# A helical minibinder against an Anaerolineaceae anti-sigma factor antagonist

The target is an anti-sigma factor antagonist from an Anaerolineaceae bacterium, or possibly one domain of it. The site is a mostly helical surface, with hydrophobic side chains bordered by polar and charged ones.

Target sequence: MEIRTEIMKRTVLVTVSGEVNSATAPELDQLLREQIAAGHKNLVVNLQDVSFMSSAGLQALIGAQMKVRRMVPPGNVVLSEVPPRLKETFELVGFHHVFTLYDSNLEAVGSF

Starting binder, 74 residues: SYMEEDERLAKKLYKGLEEGMDKHEKVKKSGSKKEVKKVKKEIQAEMKKLLKEFFDQFDKVLEEDAEELKEENN

A model of the two together, with the target as the first chain:
Amino acid sequence: MEIRTEIMKRTVLVTVSGEVNSATAPELDQLLREQIAAGHKNLVVNLQDVSFMSSAGLQALIGAQMKVRRMVPPGNVVLSEVPPRLKETFELVGFHHVFTLYDSNLEAVGSF
Amino acid sequence: SYMEEDERLAKKLYKGLEEGMDKHEKVKKSGSKKEVKKVKKEIQAEMKKLLKEFFDQFDKVLEEDAEELKEENN
Repeated sequence: MEIRTEIMKRTVLVTVSGEVNSATAPELDQLLREQIAAGHKNLVVNLQDVSFMSSAGLQALIGAQMKVRRMVPPGNVVLSEVPPRLKETFELVGFHHVFTLYDSNLEAVGSF
Repeated sequence: SYMEEDERLAKKLYKGLEEGMDKHEKVKKSGSKKEVKKVKKEIQAEMKKLLKEFFDQFDKVLEEDAEELKEENN
């Protein structure tokens, strides 16, 4: 699993690739916590190259959403380029009710 | 307190998430297509309930904060 970050004015683009499993999800969780602790509350998480996401990975995304929504003024976490297999997991657990999904990074960043 | 309720609802949500994904994986390996579809619907219903409970708590906190701000005059 690899994570890249890119800061754009008021938005951080977090690009995740590979497997987000129980061994690697803590790294994703820590990175998101670090961005939020630095004051970033407008997060785009790109999942285009994510092959698998465990419940621990899904919890990391929920945790980030909780933290930014409590900030003043509230922030938001949105997802971009979610692959079809992962969209099926999201539909199973109801993540489309929690996160807005965008087809591109441009659209996701533009939502802020 | 709001912090204790948030933690309780988060633990409940995360437990439901883990259990739902485990059930789905197991039934996909050994169940018929009908069983998989039935279990998927059950998981979706439970997760929708857990998500609603969890995020409704946020709405309560935000509303209370907004009402406190309205009392700044007089």

On the target, Leu58, Ile62, Met66, Leu92, Val93 and Val98 formed the hydrophobic part of the site, with Ser55, Gln59, Glu91, Arg69 and Arg70 around it. The binder lay against this surface with two helices. Every structure and binding outcome here was computed, and none was measured.

All mutations are in the binder. Each trial was made on, and compared with, the best design so far.

## Contacts along both helices

Trial 1 was M21Q. The binder's Met21, in helix 1, had rested against the target's Ser54, Ser55 and Leu58. With M21Q applied, predicted binding was greatly reduced, and no reliable pose emerged. Glutamine is about as long as methionine, so the likely problem was putting a polar amide where a hydrophobic side chain had covered Leu58.

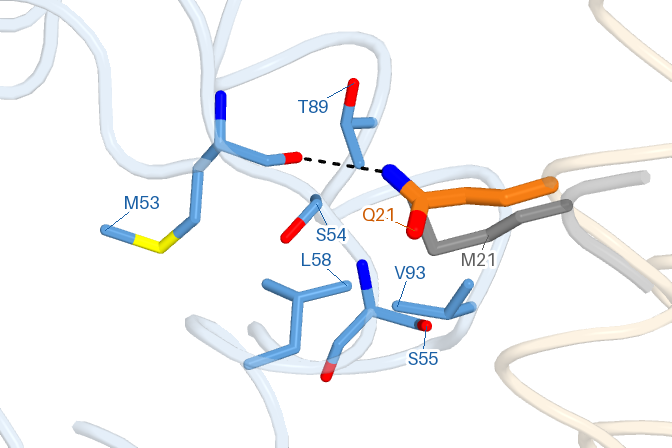
M21Q near the target's Ser54, Ser55, Leu58 and Val93, with the old side chain in gray, the new one in orange and target residues in blue. Dashes in these pictures mark polar contacts in a single prediction; the discussion ignores those that don't recur across predictions.

Trial 2 combined D6N and F55I. Asp6 in helix 1 had formed a salt bridge with the target's Arg70, and Phe55 in helix 2 had leaned on the target's Val98. This binder was predicted to bind more weakly than the starting design. Asn6 kept no stable contact, Ile55 only grazed the target's His97 and Val98, and the binder's Leu13 came off the target's Ile62. Losing either the charge pair or the ring's reach could explain the result.

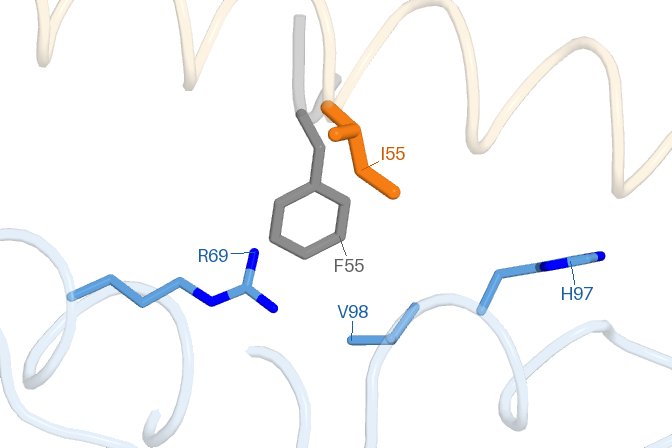
F55I with the target's Arg69, His97 and Val98.

Trial 3 paired E18P with F54Y. Glu18 in helix 1 had just brushed the target's Ser55, while Phe54 in helix 2 sat on the target's Met66. Prediction placed the pair far below the starting design. Pro18 settled against Ser55, and Tyr54 reached the target's Ile62 as well as Met66. The binder's Tyr14 gained a backbone hydrogen bond to the target's Gln59, though its Phe58 left Met66. The added contacts may have been outweighed by a proline straining helix 1, or by a hydroxyl in hydrophobic surroundings.

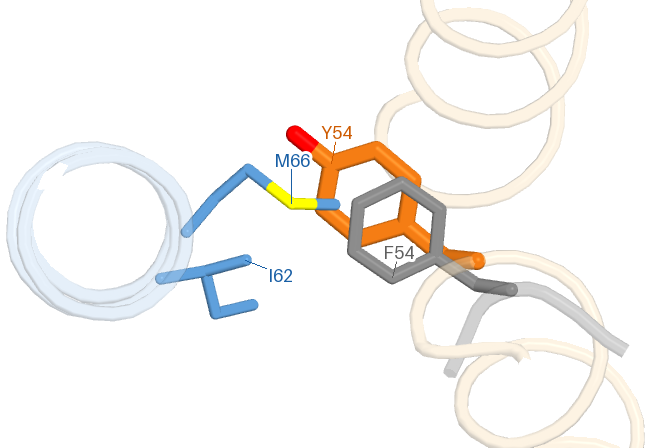
F54Y with the target's Ile62 and Met66.

Trial 4 made L13G and K40R. Leu13 in helix 1 had touched the target's Ile62, and Lys40 in helix 2 the target's Leu92. The variant was predicted to bind much worse and could not be placed with confidence. Glycine removes the hydrophobic side chain and loosens a helix, which makes it the likelier cause, but the milder arginine change was not tested separately.

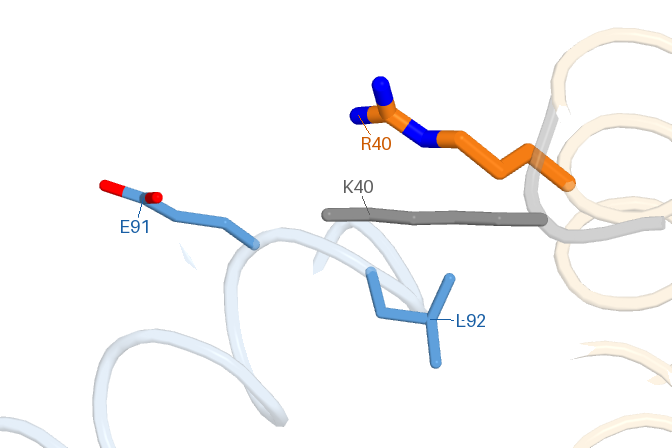
K40R with the target's Glu91 and Leu92.

Trial 5 was I43L alone, at a helix 2 residue that lay against the target's Leu92. With leucine there, modelled binding fell sharply. Leu43 still met Leu92, and the binder's Met21 picked up the target's Val93, but the binder's Gln44 lost its hydrogen bond to the backbone of the target's Glu91. Leucine branches farther from the backbone than isoleucine, and that shape may have nudged the helix out of position for this bond.

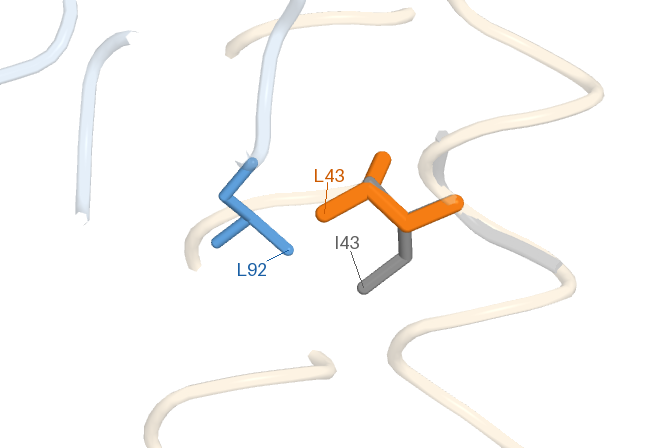
I43L with the target's Leu92.

Trial 6 combined M21S and F58Q. Met21 had covered the target's Ser54, Ser55 and Leu58, and Phe58 in helix 2 had lain across the target's Met66 and Arg70. This binder was expected to bind far more weakly than the starting design, and its pose was uncertain. Both mutations traded hydrophobic surface for a polar group. Given trial 1, losing Met21 may have been enough by itself.

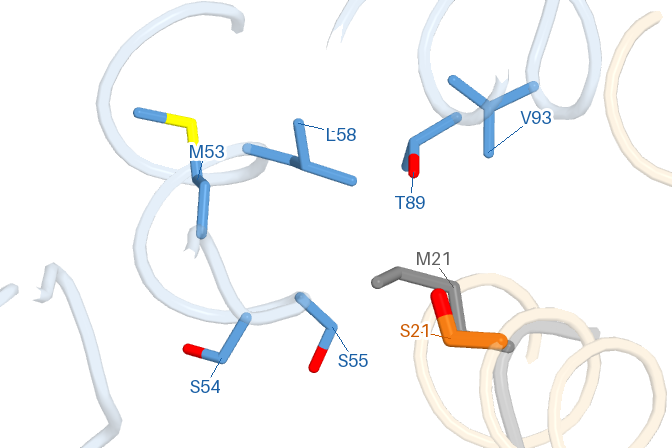
M21S with the target's Ser54, Ser55, Leu58 and Val93.

## The middle of helix 1 and its helix 2 neighbours

Trial 7 was L17M. Leu17 in helix 1 had contacted the target's Ser55, Leu58 and Val93. The mutation was predicted to rank above the starting design, so it was carried forward in the new best design so far. Met17 kept Leu58 and Val93 and reached the target's Gln59 and Ile62 in place of Ser55. The binder's Met21 also gained Val93, while its Leu13 eased away from Ile62. A longer, flexible hydrophobic chain probably fitted this stretch better than a branched one.

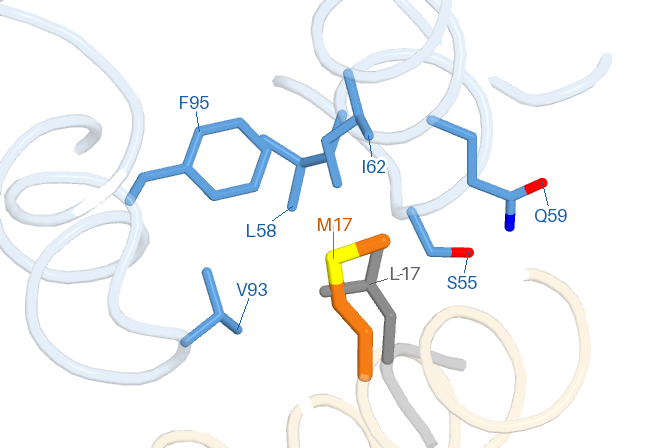
L17M with the target's Ser55, Leu58, Gln59, Ile62 and Val93.

Trial 8 paired G20L with I43L. Gly20 in helix 1 had only skimmed the target's Leu92, which Ile43 pressed against. The variant was computed to bind much worse than the best design so far, with no dependable pose. I43L had already been costly alone, so this says little about Leu20, although extra bulk could have crowded Leu92.

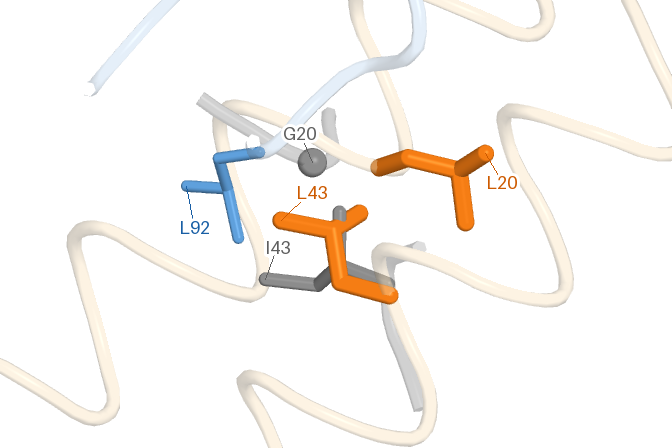
G20L and I43L with the target's Leu92.

Trial 9 made M17K and E18D. Met17 had spanned the target's Leu58, Gln59, Ile62 and Val93, and Glu18 now rested on the target's Ser55. With both applied, predicted binding dropped steeply and no trustworthy pose remained. Lysine probably brought a charge into the hydrophobic centre of the interface. Aspartate, a poorer helix former than glutamate, may have contributed.

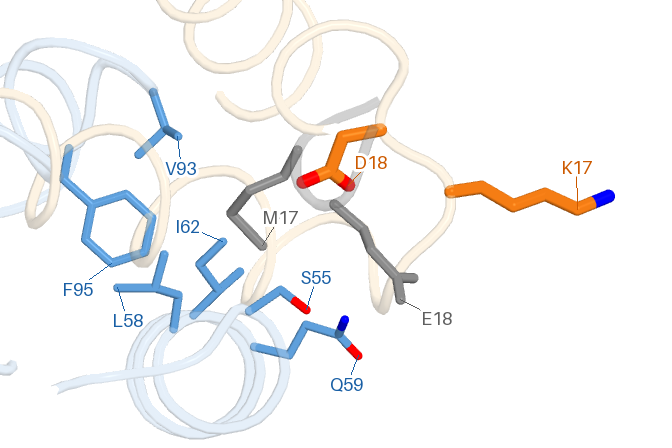
M17K and E18D, laid onto the earlier design's pose, with the target's Ser55, Leu58, Gln59, Ile62 and Val93.

Trial 10 combined L13I and Y14W in helix 1. Leu13 had been in marginal contact with the target's Ile62, and Tyr14 had lain over Ile62 and the target's Gln59. This binder was predicted to bind far more weakly than the best design so far, and its placement was unresolved. Both new residues were hydrophobic, so shape is the likely issue, whether the larger ring at position 14 or the altered branching at 13.

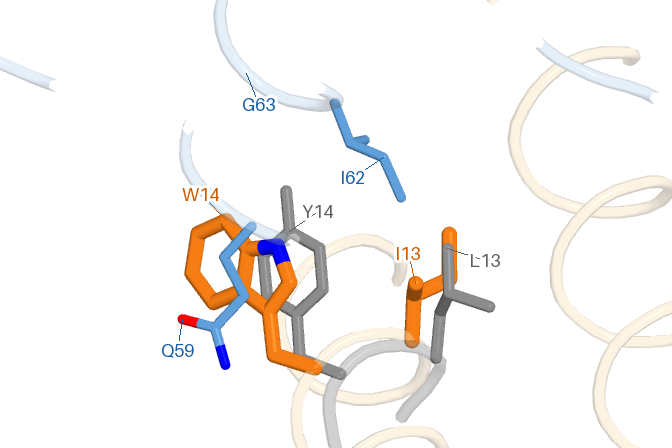
L13I and Y14W with the target's Gln59, Ile62 and Gly63.

Trial 11 was E18L with D65E. Glu18 had touched the target's Ser55, and Asp65 in helix 2 had lightly met the target's Arg70. Modelling put the pair below the best design so far. Leu18 stayed on Ser55, while Glu65 had no lasting contact. Only a faint interaction was lost, so the contacts do not explain the decline well.

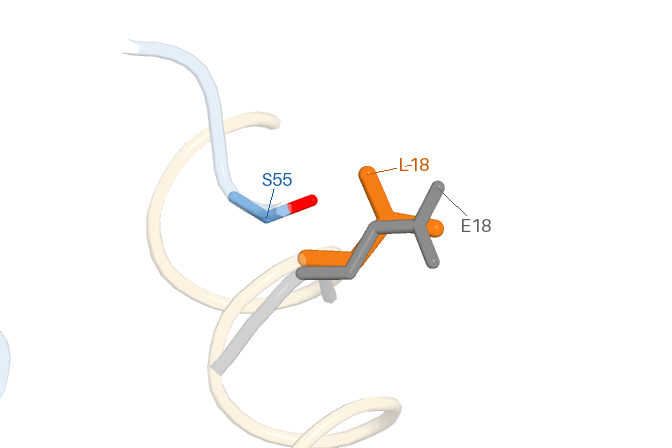
E18L with the target's Ser55.

Trial 12 paired Y14F with E18A. Tyr14 had covered the target's Gln59 and Ile62, and Glu18 the target's Ser55. The variant was predicted to bind about as well as the best design so far and was not kept. Phe14 preserved the tyrosine's contacts, and Ala18 only just reached Ser55. This suggests that the ring did the work at position 14, with little need for its hydroxyl or for the charge at 18.

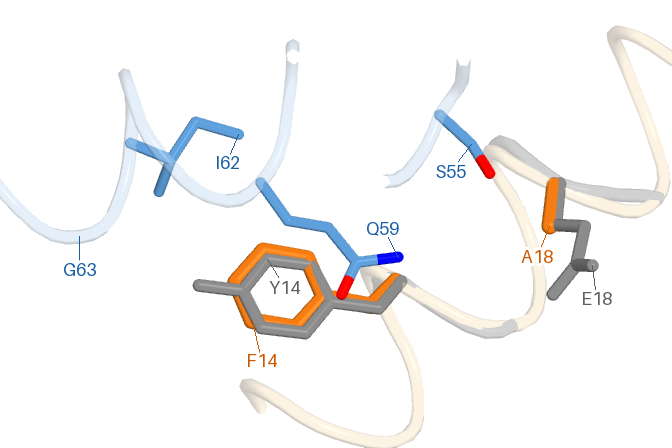
Y14F and E18A with the target's Ser55, Gln59, Ile62 and Gly63.

Trial 13 made M21T and Q44M. Met21 had contacted the target's Ser54, Ser55, Leu58 and Val93. Gln44 in helix 2 had leaned on the target's Leu92 and hydrogen-bonded to the backbone of its Glu91. With these mutations, expected binding was greatly reduced. Thr21 merely grazed Leu92 and Val93, Met44 kept Leu92 without the hydrogen bond, and the binder's Leu62 left the target's Arg70. Threonine seems too short to replace methionine, and methionine cannot stand in for an amide donor, so either could be responsible.

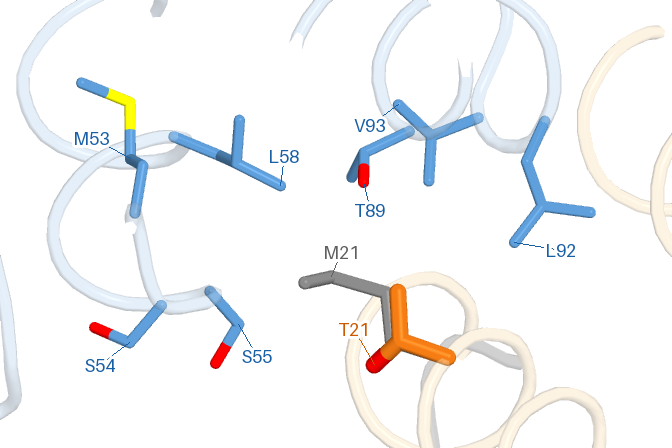
M21T with the target's Ser54, Ser55, Leu58, Leu92 and Val93.

Trial 14 was E18Y alone, replacing the glutamate beside the target's Ser55. This binder was predicted to bind about as strongly as the best design so far, which stayed unchanged. Tyr18 rested on Ser55 too. The position probably lies at the rim, where a large ring has room but little to gain.

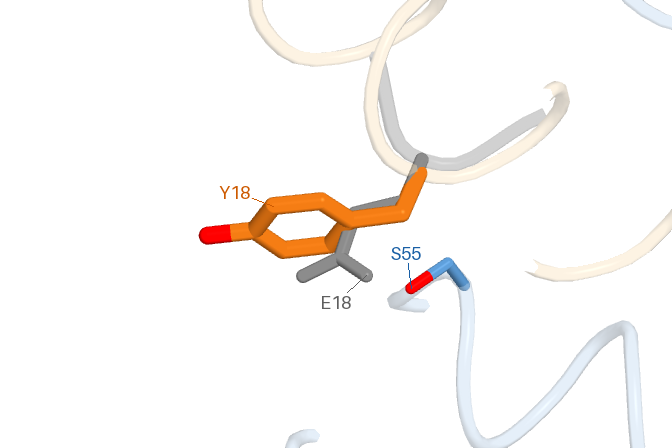
E18Y with the target's Ser55.

Trial 15 combined E18Y and M21H. Glu18 had met the target's Ser55, and Met21 its Ser54, Ser55, Leu58 and Val93. The computed result was far below the best design so far, with no convincing pose. Since E18Y alone had been neutral, the comparison points to His21. A rigid, polar ring presumably could not fill the space as methionine had.

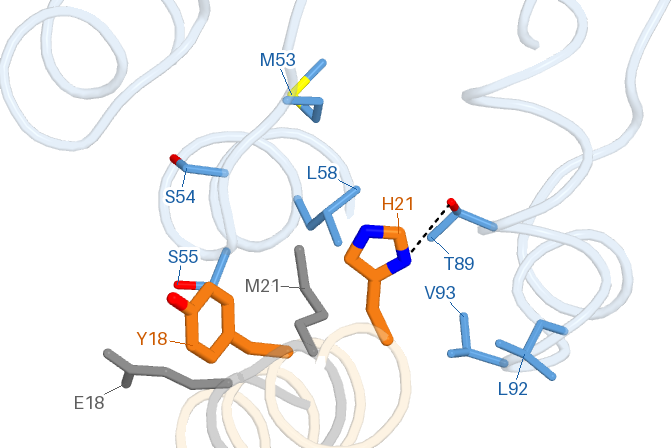
E18Y and M21H with the target's Ser54, Ser55, Leu58, Leu92 and Val93.

## Helix 2, from the target's Leu92 to Arg70

Trial 16 paired I43V with E63P, both in helix 2. Ile43 had sat against the target's Leu92, and Glu63 had made no consistent contact. The variant was predicted to bind better, and both mutations were carried forward. Val43 stayed on Leu92, and Pro63 lightly touched the target's Arg69. The binder's Phe58 gained a backbone hydrogen bond to the target's Arg70, while its Leu62 lost contact with that arginine.

Unlike leucine, valine keeps isoleucine's branch next to the backbone, which may be why it fitted. Proline may have reshaped the far part of helix 2 near the arginines. Neither mutation was isolated, so neither can take the credit.

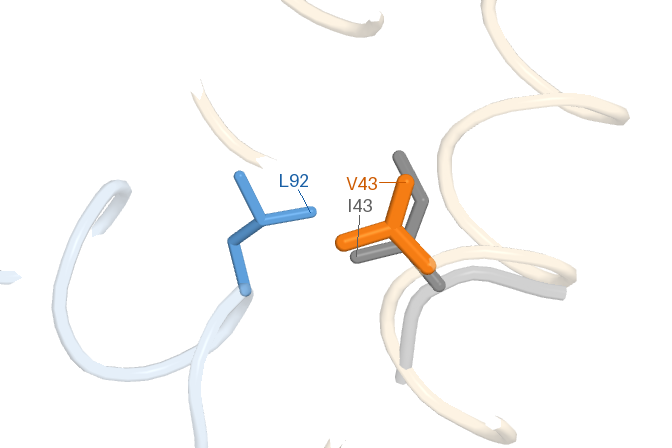
I43V with the target's Leu92.

Trial 17 made K23R and F58V. Lys23 in helix 1 had no regular contact with the target. Phe58 had lain on the target's Met66, Arg69 and Arg70, with the backbone hydrogen bond to Arg70. With both applied, predicted binding was enhanced, and this became the best design so far. Arg23 also stayed clear of the target. Val58 retained Met66, Arg69 and the hydrogen bond, giving up the packing against Arg70.

In helix 1, Leu13 returned to the target's Ile62, Met17 added the target's Ser55, and Glu18 exchanged Ser55 for a hydrogen bond to the target's Gln59. A smaller residue at 58 may have let the whole binder settle differently, though an indirect effect of Arg23 cannot be excluded.

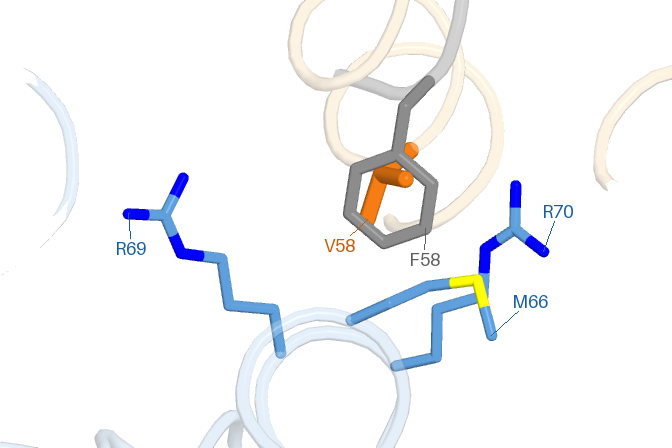
F58V with the target's Met66, Arg69 and Arg70.

Trial 18 was E67V with E71N, at helix 2 positions where neither glutamate had held a contact with the target. The pair was predicted to be about level with the best design so far and was not adopted. Val67 and Asn71 made no stable contact either, as would be expected for a tail outside the interface.

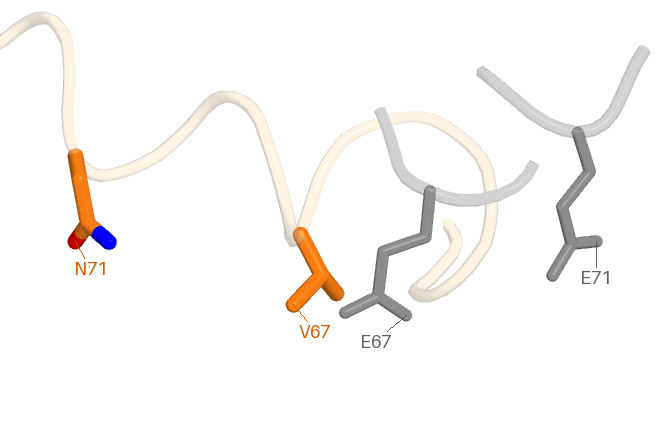
E67V and E71N, with the old binder laid onto the new pose and no target residue close enough to draw.

## What this target wants from a binder

The best design overall came from trial 17 and carried L17M, K23R, I43V, F58V and E63P. It was predicted to bind far better than the start, with a confidently modelled interface.

Final sequence: SYMEEDERLAKKLYKGMEEGMDRHEKVKKSGSKKEVKKVKKEVQAEMKKLLKEFFDQVDKVLPEDAEELKEENN

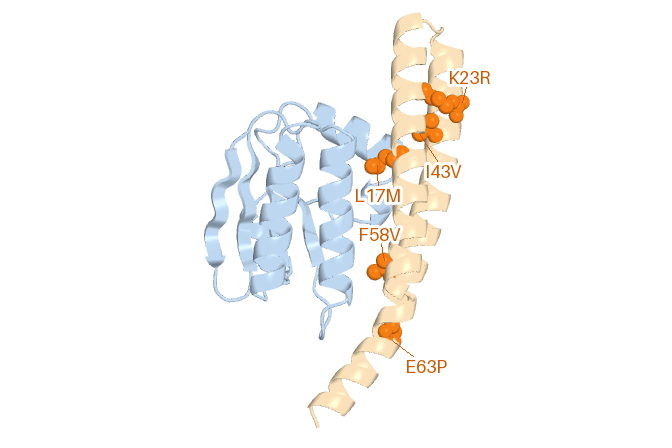
The whole final complex, with the target in pale blue, the binder in pale orange and side chains that differ from the start as orange spheres.

The predictions favored a hydrophobic centre on helix 1, with methionines at binder positions 17 and 21 covering the target's Leu58 and Val93. Beside them, the target's Ile62 was served by Leu13 and by a tyrosine or phenylalanine at 14. Position 18 tolerated both alanine and tyrosine.

On helix 2, they favored valine or isoleucine at 43 against the target's Leu92, with Gln44 hydrogen-bonding to the target's Glu91 backbone. The binder's Met47, Leu51, Phe54 and Phe55 continued the hydrophobic face over the target's Val93, Val98, Ile62 and Met66, although Met47 and Leu51 were never varied. Valine sufficed at 58. At the charged end, the final model paired the binder's Asp6 and Asp59 with the target's Arg70 and Arg69, respectively.

The clearest things to avoid were polar residues at binder position 21 and leucine at 43. Lysine at 17, glycine at 13, tryptophan at 14, proline at 18 and tyrosine at 54 also appeared in variants with much weaker predicted binding, but each came with a second mutation, so those warnings are less certain.